# Minibinder design review: hydrogenase 2 maturation protease

The target is a bacterial hydrogenase 2 maturation protease.

Target sequence: MRNYKQMKNRILILGIGNVLMGDEGVGVHSIKELEKESFPENVSLLDGGTGGFHLLEYLQSYPKIIMIDATMDSKPAGTISVIKPKFASDFPKSLSAHDIGLRDLIESTAVLGDLPEMYLITVTIDNIQSMQIELSEKIKDSLTAVVEKVKEMLNNML

Starting binder: MKKKLSASERKYGKRELKRILLQLARILDEMERNGEPTDEEREERREKFEELEEEFDELAEEYGLTDNPRFVRLFRLYLRRFEAFQ

Predicted complex (target, then binder):
């Protein structure tokens, strides 16, 4: 049986990205790296792909969520930033027009219930590489730092 | 003339609209997960979606929520996604 305190302190680590678009897949690749680590029973990892309505259930059921996604900002490629978004507009715009994006999922969650406590880890990318699964060397080199950032954040939450 | 609603009636109306939106989201999730539908599956989904749309409109009007921007925006998002799959 699960520890009652751990059930109330469930944490989801959610990776978002399109692995067919090179560096845009860094969030999903980060989940693959995190799967090689060991975590407490109350921590779950989810490969969220490019998003979609199936994620709504997860956003509604976890009290704390750490999200990992690519961003295109003015920082050097590979820069890792952590923000605590308050609104759907605090999230990066979707890079794909075909799927429901993270902003829309957050808005849906806010309308349908209570928002979880959310943290967003962004990895700055320079380019999207069509039909490419491999991360660029610079972004691949950032994966270790992403894993360490997640572990640091979890230690502060537990 | 607009009908005056009690706090409990407004709460009930919002709860019902959320129920409908969740059912629409479930239909959209199934559409995203599944491959090309048969003609029968496509028609069944259209009929179900239309029934929920009518119920949404009726409840929104009955409970004074036709102008609620959060519900309207979300409903329009779900409708747009449904149409893109059809």

All structures and binding changes described here are computational predictions, not measurements.

## L21I

There is reason to expect that L21I weakens binding relative to the starting design. Leu21, on binder helix 1, rests against the target's Leu112, and with isoleucine there the binder cannot be placed reliably. Branching nearer the backbone may suit this helical contact less well, even at the same size. Leu21 stays.

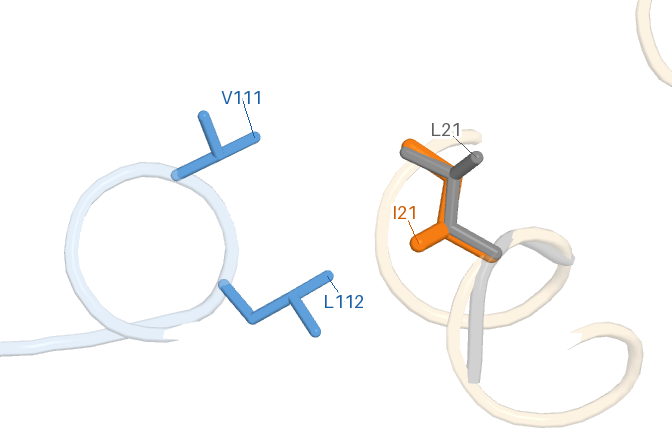
L21I, laid onto the earlier pose near target Val111 and Leu112, with the old side chain gray, the new one orange and target residues blue. Throughout, dashed lines are the polar contacts of just the one model drawn; the text goes by what most predictions agree on, which may be fewer bonds.

## E32Q/R33I

For E32Q/R33I, the model expects binding to hold. The binder's Glu32 lies against target Gly52 and Phe53 and hydrogen-bonds to the Phe53 backbone, whereas Gln32 meets target Ile100 instead. In the binder's loop, Arg33 only grazes target His54, and Ile33 finds no lasting partner. The new contact may offset those lost. Neither mutation is kept.

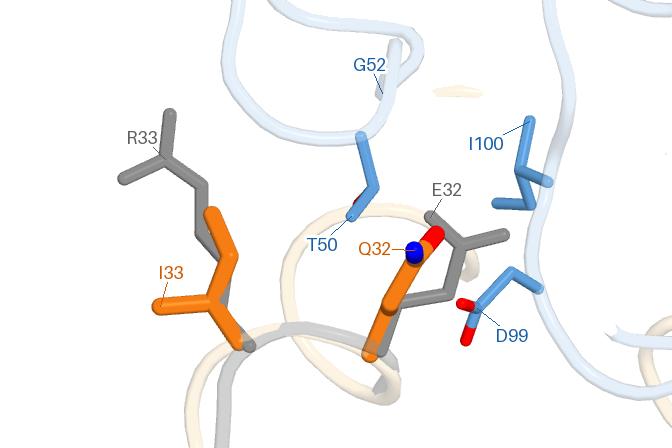
E32Q/R33I, with the old binder laid onto the new pose, near target Thr50, Gly52, Asp99 and Ile100.

## K18L

The K18L variant is predicted to bind far worse than the starting design. Lys18, on binder helix 1, leans on target Leu112. Leucine might seem a natural partner for that hydrophobic residue, yet no dependable complex emerges, so the contacts leave the loss unexplained. Lys18 stays.

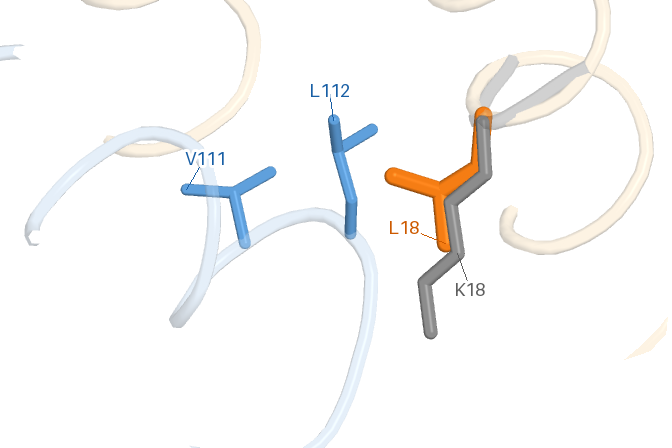
K18L, laid onto the earlier pose beside target Val111 and Leu112.

## E32M/R81L

With E32M/R81L, modelled binding appears diminished. The binder's Arg81, on helix 3, touches target Phe53 and Asp99 and hydrogen-bonds to the His98 backbone, much as binder Glu32 does to the Phe53 backbone. Neither new side chain can replace those bonds, which may explain the variant's uncertain placement, though the two effects cannot be separated. The pair is dropped.

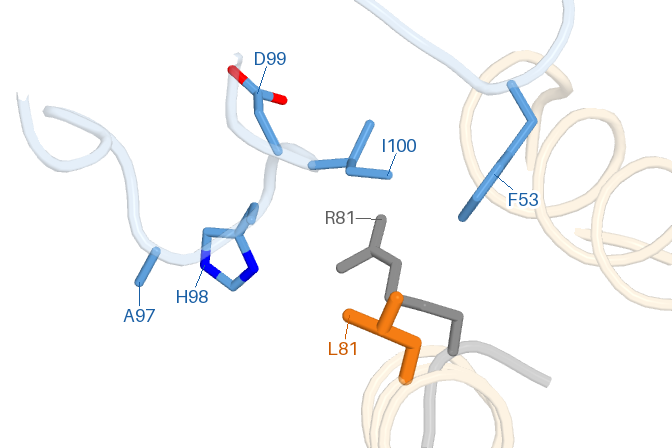
R81L with target Phe53, Ala97, His98, Asp99 and Ile100.

## K18E/L22V

The K18E/L22V variant's predicted affinity drops sharply. Binder Lys18 and Leu22 both sit against target Leu112, and the variant has no trustworthy bound arrangement. The charge reversal, the shorter branched side chain or both could be responsible. The starting design remains the best so far.

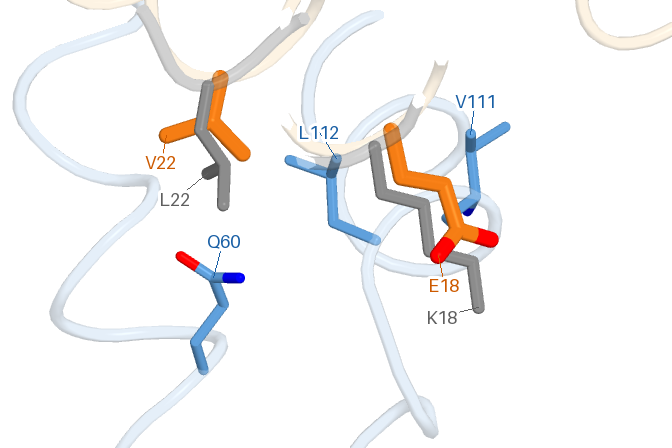
K18E/L22V with target Gln60, Val111 and Leu112.

## K18P

K18P is expected to make binding much weaker. It replaces the binder lysine that touches target Leu112, and the model no longer settles on a complex. Proline lacks a backbone amide hydrogen and probably disturbs helix 1, although the loss with leucine shows that this position is sensitive in other ways too. It is not kept.

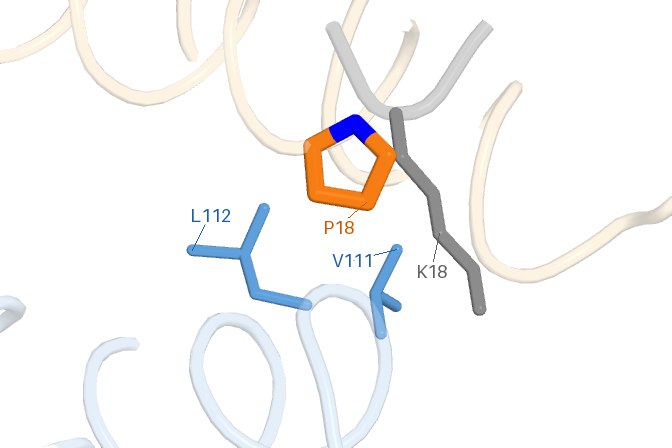
K18P beside target Val111 and Leu112.

## L22I/E32F

For L22I/E32F, the model expects binding to fall. The pair alters the binder's contacts with target Leu112 and with Gly52 and Phe53, and the resulting placement is unreliable. Phenylalanine cannot make Glu32's hydrogen bond, and isoleucine adds branching near the helix backbone; either might matter. Both are set aside.

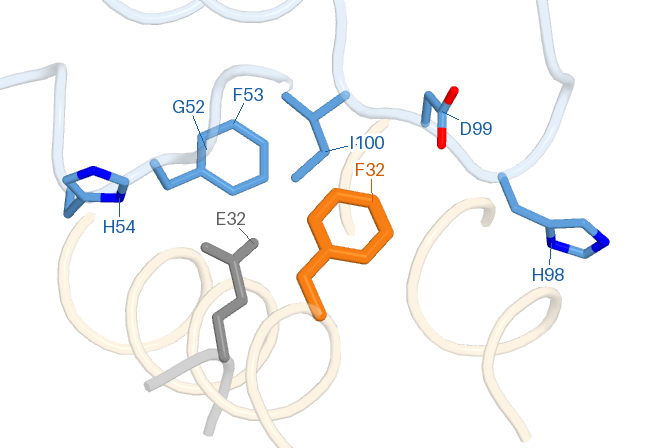
E32F with target Gly52, Phe53, His54, His98, Asp99 and Ile100.

## L74V

In the model, L74V looks like a better binder than the starting design. Leu74, on binder helix 3, contacts target Ser108, Val111 and Leu112. Val74 keeps Ser108 and Val111 but trades Leu112 for Glu107, while binder Arg70 loses its packing against Val111. The shorter side chain may let helix 3 sit more comfortably on this target helix. L74V is carried forward.

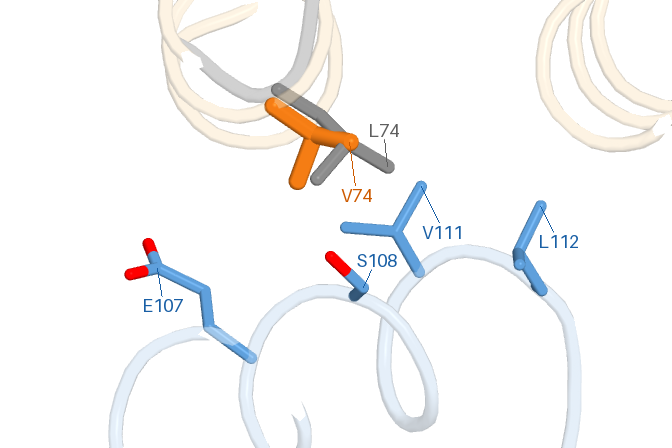
L74V with target Glu107, Ser108, Val111 and Leu112.

## A25V/E32S

With A25V/E32S added to L74V, computed binding appears diminished. Binder Ala25 only brushes target Phe53 and Leu56, whereas Val25 presses against both, and binder Arg81 gains contact with target Ile100. Ser32, however, loses Glu32's packing and its hydrogen bond to the target backbone. That loss may outweigh the added contacts, or valine may crowd the site. The pair is dropped.

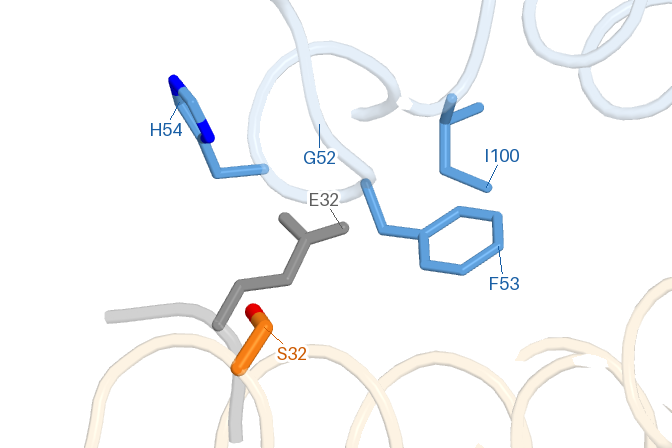
E32S with target Gly52, Phe53, His54 and Ile100.

## L22Q/D29A

The L22Q/D29A variant's predicted affinity increases greatly over the best design so far. Binder Gln22 preserves leucine's contact with target Leu112 and adds a hydrogen bond to target Gln60. Binder Asp29 touches target Phe53 and His54, while Ala29 touches only Phe53. Elsewhere, the binder's Glu32 gains a hydrogen bond to the His54 backbone, and its Arg70 again meets target Val111.

Glutamine plausibly suits a border between hydrophobic and polar surface, while alanine favors a helix and removes a charge beside an aromatic ring. Neither is tested alone, so the gain belongs to the pair. Both are carried forward with L74V.

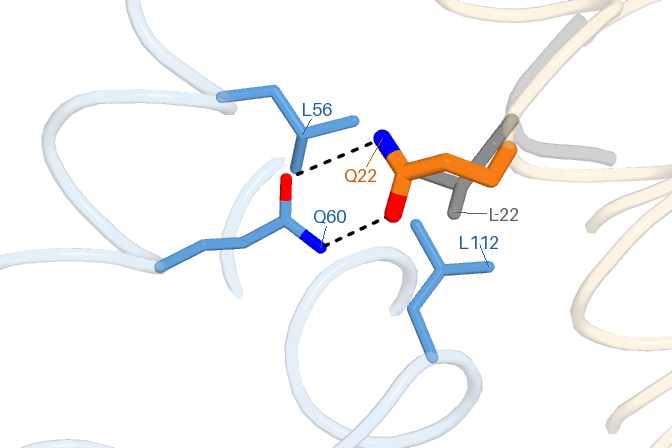
L22Q with target Leu56, Gln60 and Leu112.

## K4N

There is reason to expect that K4N makes binding neither stronger nor weaker. Position 4 lies in a binder loop, where neither lysine nor asparagine keeps contact with the target, consistent with the lack of effect. Lys4 stays.

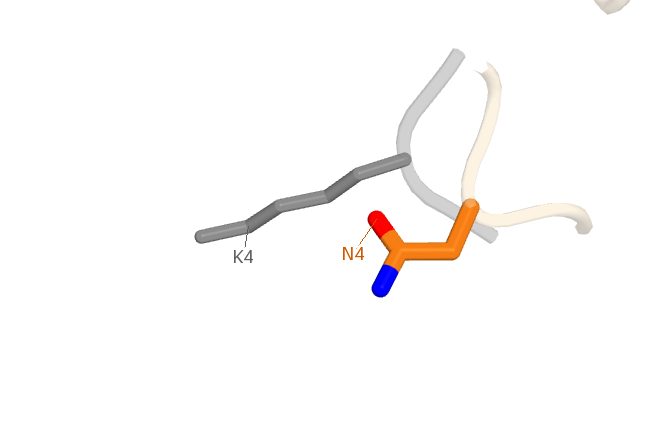
K4N, with no target residue close enough to be drawn.

## A25R/Y78T

For A25R/Y78T, the model expects binding to fall steeply. Binder Ala25 lies just within reach of target Phe53 and Leu56. Tyr78, on binder helix 3, spans target Phe53 and Ser108 and hydrogen-bonds to the serine. The variant yields no convincing complex. Arginine may be too bulky for its site and threonine too short to bridge like tyrosine, but their shares are unknown. Neither is kept.

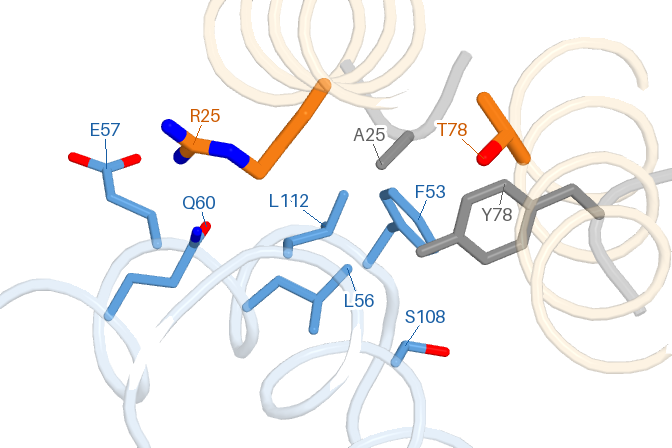
A25R/Y78T with target Phe53, Leu56, Glu57, Gln60, Ser108 and Leu112.

## K18R

In the prediction, K18R looks about as good as the best design so far. Binder Arg18 retains lysine's contact with target Leu112 and also reaches Val111, lying against it and hydrogen-bonding to its backbone. These extra contacts bring no evident benefit, and Lys18 stays.

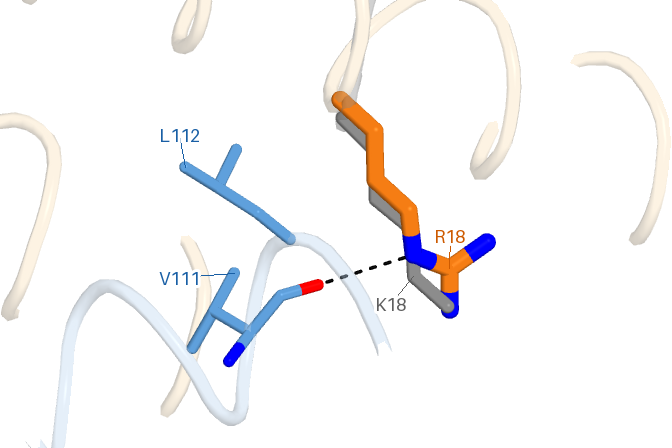
K18R beside target Val111 and Leu112.

## L77E

In the presence of L77E, predicted binding is reduced. Leu77, on binder helix 3, rests on target Asp104. Glu77 still does, but places its negative charge near the aspartate's. Repulsion is the likely cost, and a firmer contact between binder Ala25 and target Phe53 does not make up for the change. Leu77 stays.

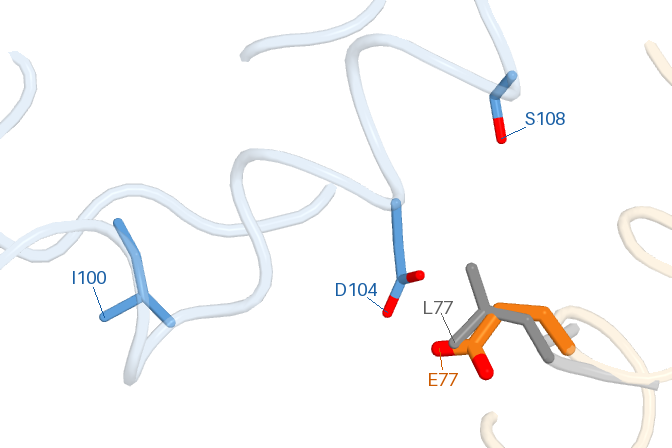
L77E with target Ile100, Asp104 and Ser108.

## K18A/R70Q

The K18A/R70Q variant's computed affinity is maintained. Binder Ala18 only skims target Val111 and Leu112, in place of lysine's fuller contact with Leu112. On binder helix 3, Gln70 loses arginine's hydrogen bond to the target's Ala110 backbone and scarcely reaches Val111.

Neither positive charge therefore seems essential here. The earlier losses at position 18 arise in the starting design, which may be less forgiving. The pair is not adopted.

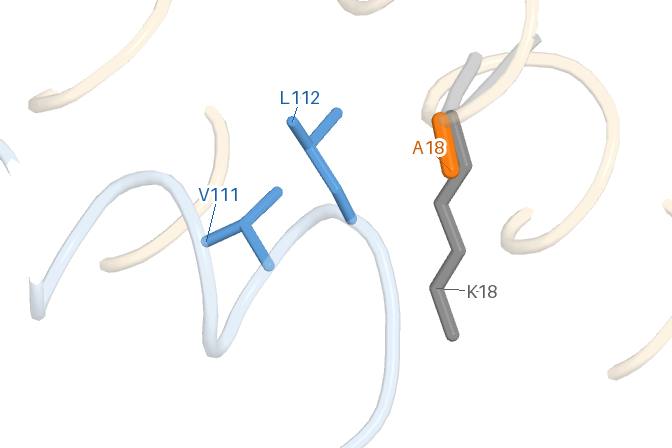
K18A beside target Val111 and Leu112.

## K18R/F71L

K18R/F71L is expected to leave binding about the same. Binder Arg18 again touches target Leu112 and hydrogen-bonds to the Val111 backbone. On binder helix 3, Leu71 keeps only a trace of Phe71's contact with Val111. Since K18R alone is also neutral, the aromatic ring seems to contribute little. The best design so far is unchanged.

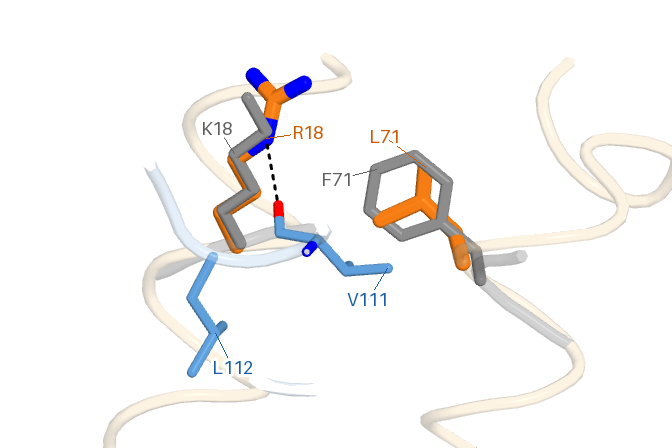
K18R/F71L with target Val111 and Leu112.

## L21F/R26E

For L21F/R26E, the model expects a large fall in binding. Binder Leu21 now only grazes target Val111 and Leu112, whereas Phe21 sits against Val111. Position 26, also on binder helix 1, has no persistent contact before or after. Binder Arg81 gains target Ile100, and binder Arg70 loses its bond to the target's Ala110 backbone.

That bond also disappears in the neutral K18A/R70Q variant, so the contacts do not explain the drop well. The larger ring may shift the binder, or the charge reversal may be unfavorable toward acidic target residues such as Glu57. The pair is dropped.

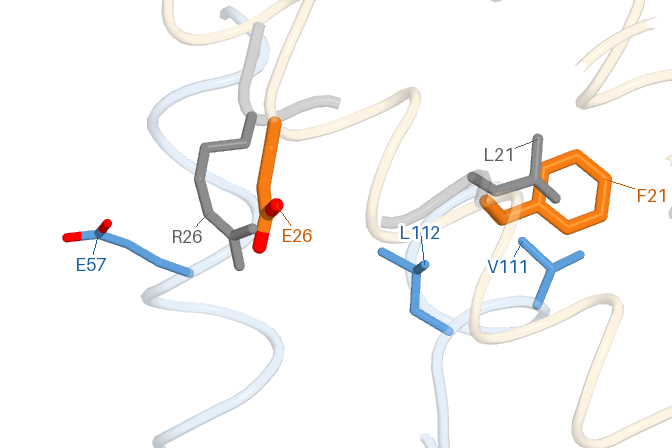
L21F/R26E with target Glu57, Val111 and Leu112.

## The final design: L22Q/D29A/L74V

The best design overall carries L22Q/D29A/L74V. It is predicted to bind far better than the starting design, and its interface is modelled with confidence.

Final binder: MKKKLSASERKYGKRELKRILQQLARILAEMERNGEPTDEEREERREKFEELEEEFDELAEEYGLTDNPRFVRVFRLYLRRFEAFQ

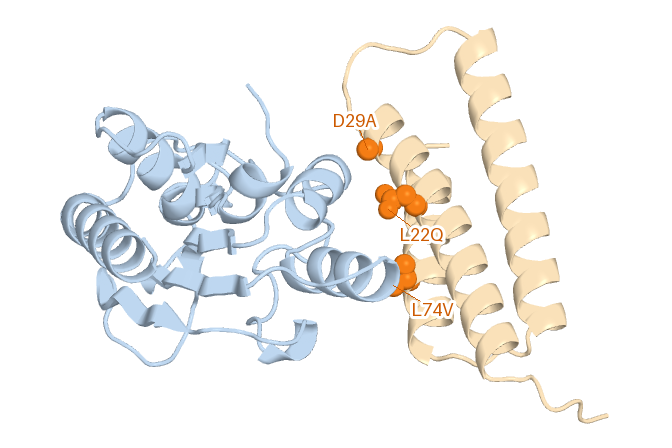
The final complex, with the target pale blue, the binder pale orange and the side chains changed by L22Q/D29A/L74V as orange spheres.

## What this target wants from a binder

The predictions favor a binder that covers both the target's Phe53 and its helix from Asp104 to Leu112. Binder Leu28, Ala29, Glu32, Tyr78 and Arg81 surround Phe53, with Glu32 hydrogen-bonding to target Phe53 and His54, and Tyr78 to target Ser108. Small side chains are favored at binder positions 25 and 29, and a long polar one at 32, where glutamine is tolerated but variants with methionine, phenylalanine or serine fare worse. Variants replacing Tyr78 or Arg81 also lose ground. All these preferences rest on paired mutations.

Along the target helix, the clearest predicted preferences are compact valine over leucine at binder position 74 and leucine over glutamate at 77, facing Asp104. Binder Arg73 forms a salt bridge with target Glu107, though its importance is untested. At binder position 22, glutamine reaches both target Leu112 and Gln60 and is favored together with Ala29.

The predictions favor keeping binder Leu21 and avoiding leucine, proline and possibly glutamate at position 18, although the improved design tolerates arginine or alanine there. They also suggest caution with an acidic residue at 26 and with valine or isoleucine at 22. Binder positions 70 and 71 appear more forgiving, and added contacts alone do not ensure stronger predicted binding.